Designing a minibinder against a barstar family protein

The target is a barstar family protein from an unclassified Lewinella.

Target sequence: MRTIELDGTAFDDLEGFYNEVERKLTSGLDWRVGHNLDAFNDILYGGFGVHEPHEAVNLIWRHSGRSQQVLGWPETEKYWATKVRTFHPNNRHIALARLESAKRQDGPTLYEMLCSIIREHPSLTLMEE

Starting binder sequence: MISREQAEEVAAIIRERAEERAAEAGAELDFEVEYDPETGIAVVYYAFFVDGEPIGYFEIRFE

The predicted pose of the binder on its target:
């Protein structure tokens, strides 16, 4: 069993979170994984970072209360506002709806979305500290 | 910059996971790898389909 720590004091936004993932989960690579949620999901599977697929991992999110704040509603609005600009025109209404929900503080924050992604991996145990 | 060999290794791992996800969802998998040797950039695209209807599209870039 391996323990990997995400340091919630090391980032203040989603891009900073991706950089922390690189430092802790894919350190040692001489190439980089793109910064998006699909890439994060595949990094969590393992095999090209610090852990192997199906390896039991304790993932400790230190200072997760701080991360809840910095990846809270303002950053969630920013995320969906970007998706409104980048989604195919036929799908922009989905991003618009999510953006409006975030402005009302309704639905999941980015922090909650990231935790949900982690929890989809049965070999990972997320510990919010 | 990723090498062609590294891109093939990573794509195989992603495909393995995508195949597991497709089986769990009862879906068909469409999987494609693009590699540009001049830039050293690879992109993996995959999608899940149920009865011909897409239920997810994914894109992962390596550089």

All structures and effects on binding described here are computed predictions, not laboratory measurements.

1. V10F, in the binder's first helix, gives a far poorer predicted binder than the starting design. V10 rests against the target's aromatic W31 and F48, whereas with phenylalanine the binder cannot be placed on the target with confidence. A compact valine probably fills the available space, leaving no room for another ring.

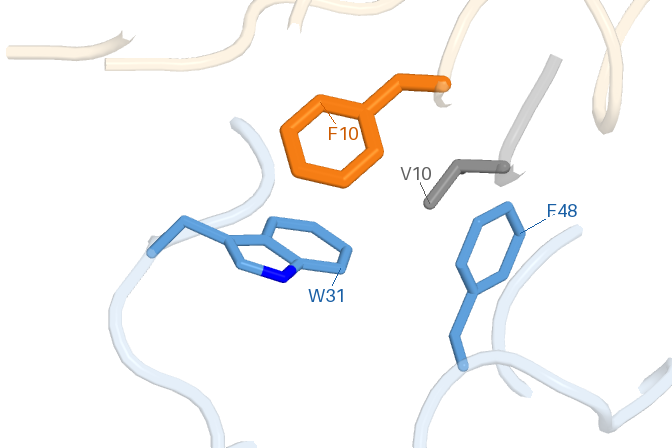
V10F beside target W31 and F48, with the old side chain in gray, the new one in orange and target residues in blue. The close-ups each come from a single predicted structure, whose polar contacts are dashed; the text follows the consensus of the predictions, so the two can differ.

2. Y46N, in the binder's second strand, is predicted to diminish binding relative to the starting design. The tyrosine hydrogen-bonds to target D42, and the variant has no reliable bound arrangement. Asparagine can also donate a hydrogen bond, but it is likely too short to reach the same carboxylate.

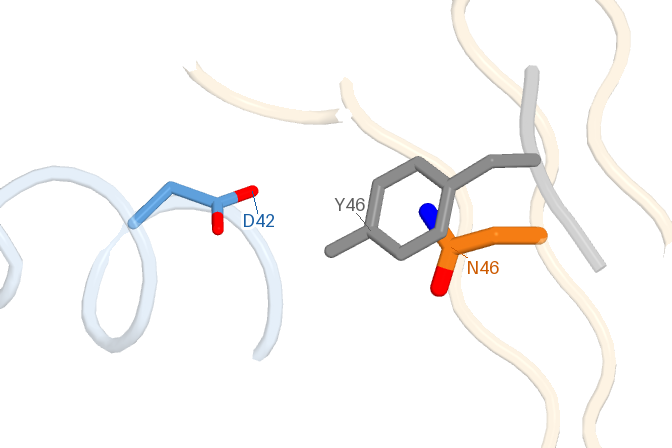
Y46N with target D42.

3. E16A, in the first helix, ranks about level with the starting design. The glutamate only grazes target Y45, and alanine makes no lasting contact, while binder I60 gains contact with target D42. In this design, the glutamate seems to contribute little.

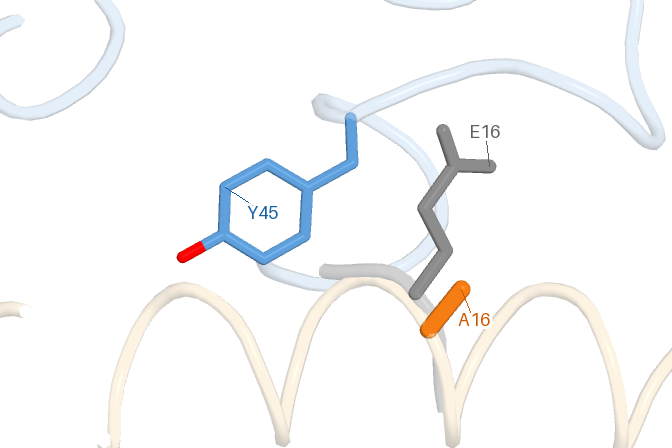
E16A with target Y45.

4. R61Y, in the third strand, is expected to hurt, so the starting design remains the best design so far. Binder R61 pairs with target G34 through a hydrogen bond between backbones, and the variant's placement is uncertain. Tyrosine has the same backbone groups, so that contact alone does not explain the result.

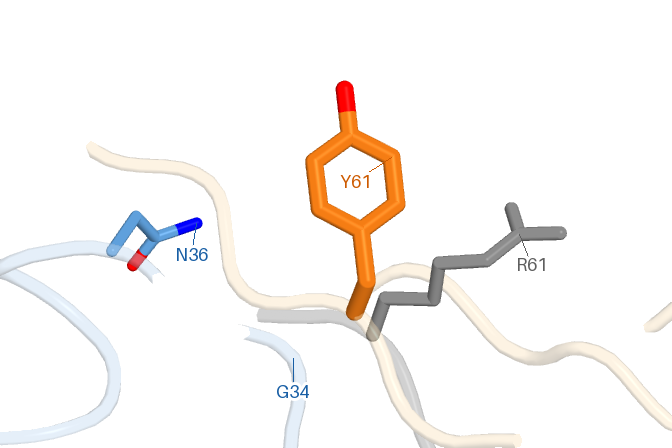
R61Y with target G34 and N36.

5. R17H, in the first helix, is predicted to boost binding greatly. Arginine lies against target Y45. Histidine keeps that contact, also meets target N41 and D42, and hydrogen-bonds to D42. Elsewhere, binder E20 comes to rest on Y45, and binder E59 loses its backbone hydrogen bond to target N36. The compact, polar ring plausibly fits this target helix better than a long, flexible chain. R17H is carried forward.

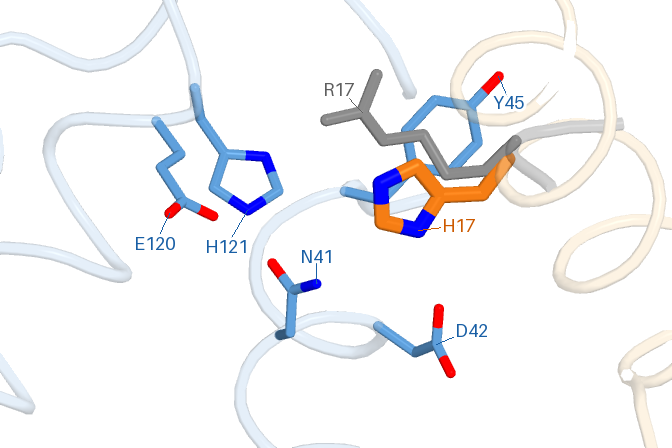
R17H with target residues including N41, D42 and Y45.

6. F62L, in the third strand, gives a better predicted binder than R17H alone. Phenylalanine touches target W31 and V33, while leucine touches only W31, but the backbone hydrogen bond between binder E59 and target N36 returns. The smaller hydrophobic side chain may let the strand settle more comfortably along the target loop. The best design so far now carries R17H and F62L.

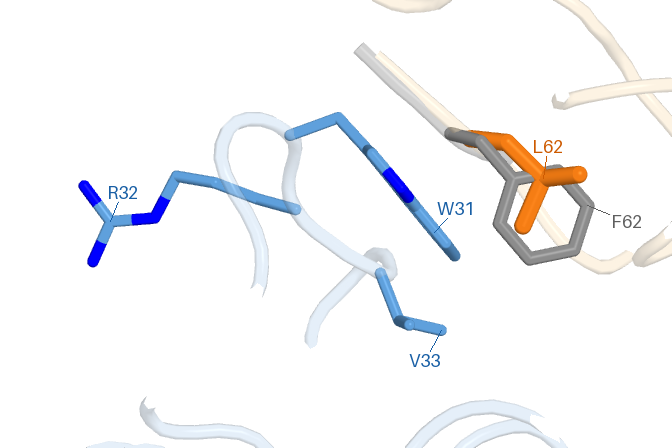
F62L with target W31, R32 and V33.

7. I13L, in the first helix, ranks lower than the best design so far. Isoleucine lies across target Y45, G47 and F48, and leucine keeps G47 and F48 but loses Y45. The side chains are isomers, so shape is the likely cause: leucine branches one carbon farther from the backbone.

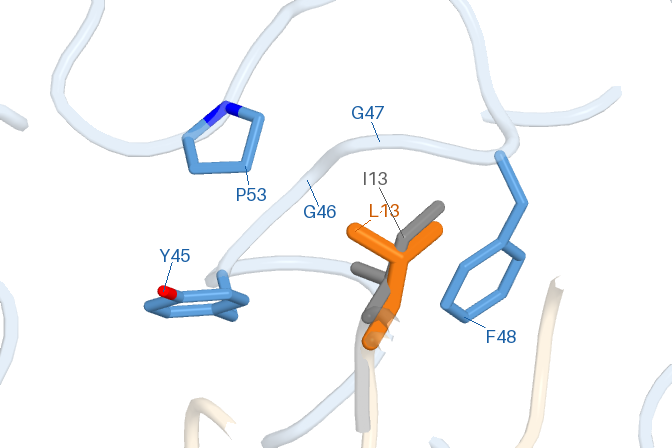
I13L with target residues including Y45, G47 and F48.

8. M1F, at the binder's N-terminus, leaves predicted binding essentially unchanged and is not kept. Methionine and phenylalanine both merely brush target D30 and W31. An aromatic ring apparently adds little from a loop at the fringe of the interface.

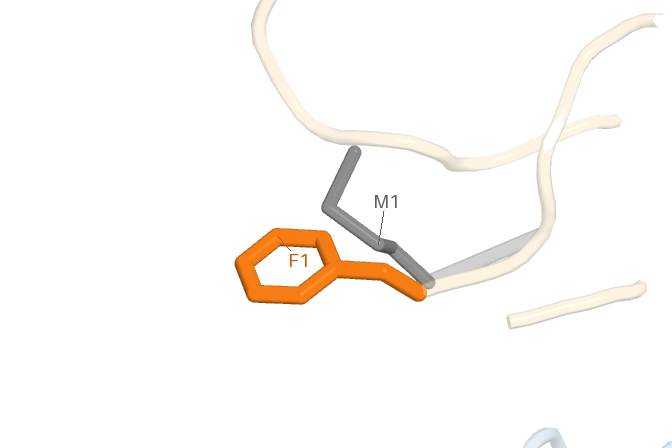
M1F, with no target residue near enough to be drawn.

9. Q6R, in the first helix, is expected neither to help nor to hurt, and Q6 stays. Glutamine hydrogen-bonds to target D30, whereas arginine leans on target W31, and binder E59 gains a backbone hydrogen bond to target D38. Despite their opposite charges, arginine and D30 form no modelled salt bridge. The gains and the loss may roughly cancel.

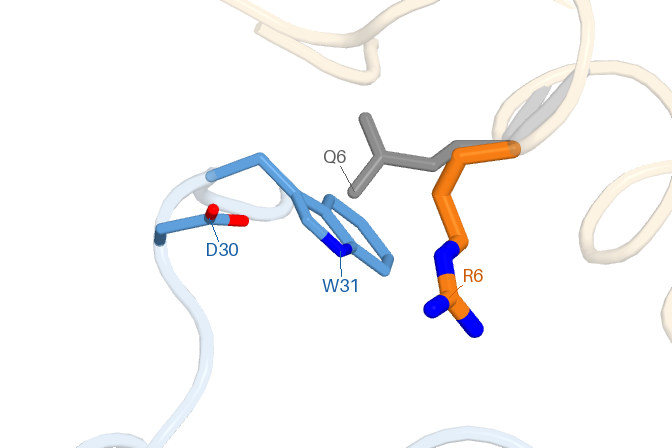
Q6R with target D30 and W31.

10. H17R, which restores the original helix residue, ranks far lower than the best design so far. Arginine still touches target Y45 but gives up histidine's contact with target N41 and its hydrogen bond to target D42. Histidine's predicted advantage therefore holds with F62L present, and a positive charge near D42 appears to be no substitute.

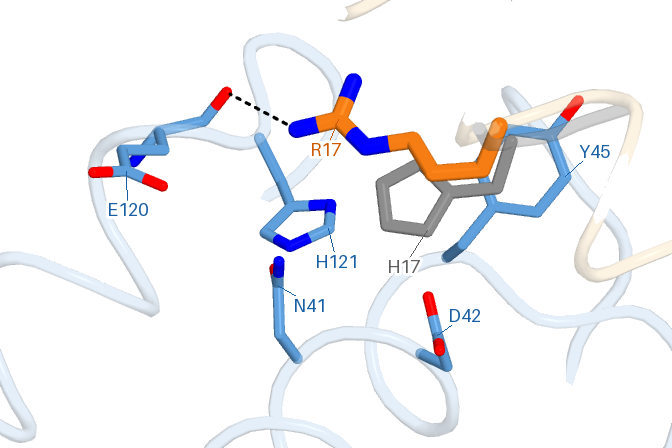
H17R with target residues including N41, D42 and Y45.

11. E63P, at the binder's C-terminus, is predicted to diminish binding sharply. The backbone of E63 hydrogen-bonds to that of target R32, and with proline no dependable complex emerges. Proline lacks an amide hydrogen and restricts backbone geometry, either of which could disrupt this pairing.

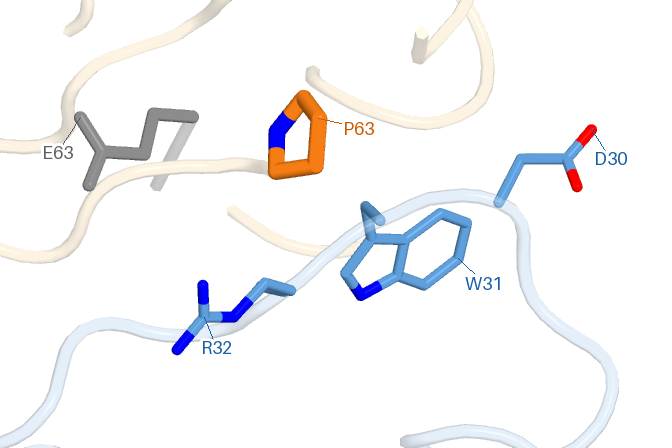
E63P with target D30, W31 and R32.

12. I13V, in the first helix, ranks about the same as the best design so far and is not adopted. Valine preserves isoleucine's contacts with target Y45, G47 and F48. Both residues branch at the beta carbon, unlike leucine, which suggests that branching close to the backbone matters more here than an extra carbon.

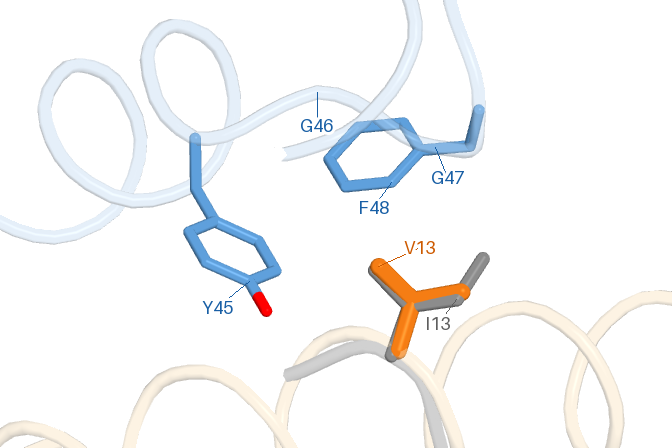
I13V with target Y45, G46, G47 and F48.

13. E16D makes no appreciable difference to predicted binding, and E16 stays. In the best design so far, this helix glutamate both rests on target Y45 and hydrogen-bonds to it. The shorter aspartate keeps the contact without the bond. That bond seems to be worth little, perhaps because water competes for it.

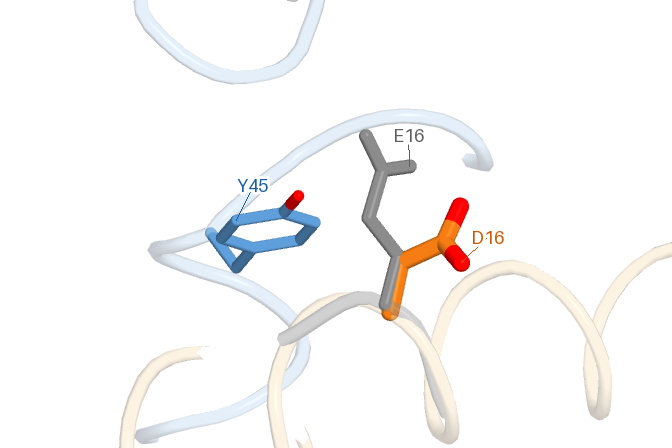
E16D with target Y45.

14. Q6V gives a comparable predicted binder and is also left behind. The helix trades glutamine's hydrogen bond to target D30 for a nonpolar contact between valine and target W31. Since polar, charged and hydrophobic residues fare alike, binder position 6 appears permissive.

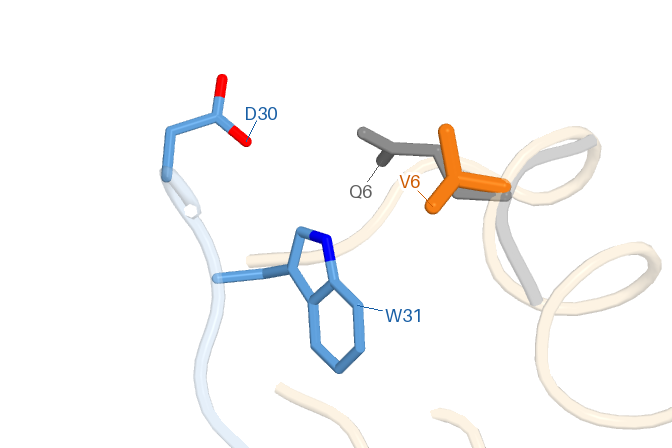
Q6V with target D30 and W31.

15. H17Q is expected to hurt badly. Like histidine, glutamine touches target Y45 and hydrogen-bonds to target D42. It also hydrogen-bonds to target N41, where histidine simply packs, and binder I60 gains contact with D42. These contacts do not explain so large a drop. With arginine and glutamine both far behind, the shape and rigidity of the histidine ring may matter more than hydrogen bonding alone.

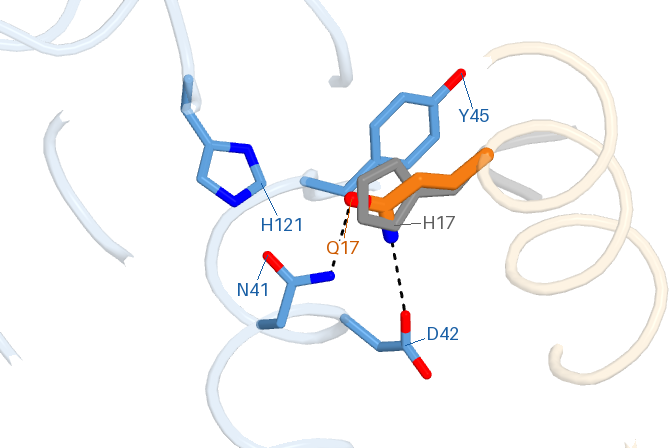
H17Q with target N41, D42, Y45 and H121.

16. E63A, at the C-terminus, ranks level with the best design so far and is not kept. Alanine maintains the backbone pairing with target R32. Read alongside E63P, this suggests that the position needs an ordinary backbone and can do without the glutamate's charge.

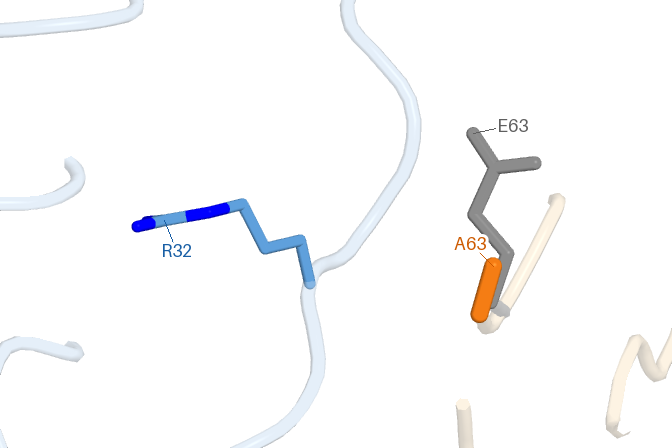
E63A with target R32.

17. E16W, in the first helix, gives a poorer predicted binder. Tryptophan leaves target Y45 and lies against target P53 and H54 instead. Binder I13 and E20 lose their contact and hydrogen bond, respectively, with Y45, and binder H17 no longer touches target N41. In exchange, H17 hydrogen-bonds to the backbone of target G46, binder R21 meets Y45, and binder E59 gains a backbone hydrogen bond to target D38. Since alanine and aspartate are tolerated, the likely problem is that the bulky ring shifts how the helix sits.

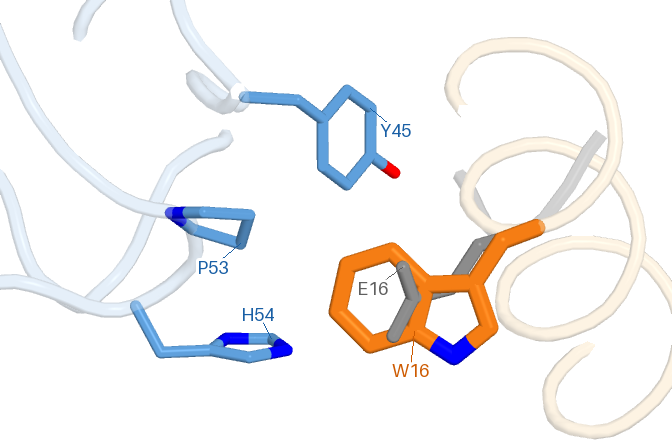
E16W with target Y45, P53 and H54.

The best design overall carries R17H and F62L. It ranks far higher than the starting design, and its interface is predicted with confidence.

Final binder sequence: MISREQAEEVAAIIREHAEERAAEAGAELDFEVEYDPETGIAVVYYAFFVDGEPIGYFEIRLE

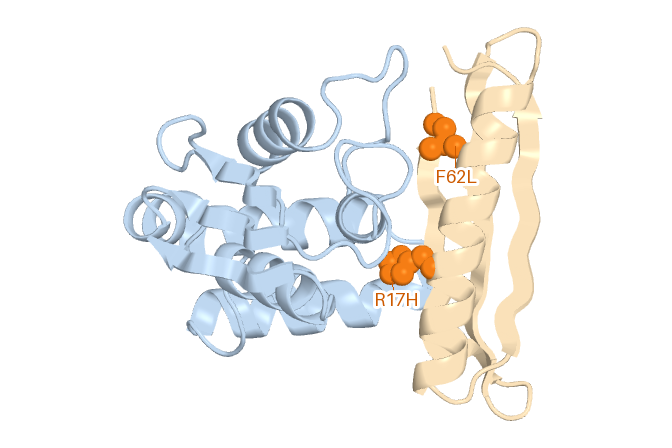
The final complex, with the target in pale blue, the binder in pale orange and the side chains changed by R17H and F62L as orange spheres.

The predictions favor a binder whose first helix covers the target's aromatic W31, Y45 and F48 with compact hydrophobic side chains: valine at position 10 and beta-branched isoleucine or valine at 13. They strongly favor histidine at binder position 17, set against target N41, D42 and Y45, and they prefer tyrosine to asparagine at binder position 46, which also reaches D42. Along the third strand and C-terminus, binder residues 59, 61 and 63 make backbone hydrogen bonds to target N36, G34 and R32. Here leucine is favored over phenylalanine at 62, and arginine over tyrosine at 61.

Binder positions 1 and 6 tolerate the mutations tried, as does 16 when the replacement is small, and 63 accepts alanine. The predictions argue against large rings at 10 or 16, leucine at 13, arginine or glutamine at 17, and proline at 63, where the binder's backbone pairs with the target's.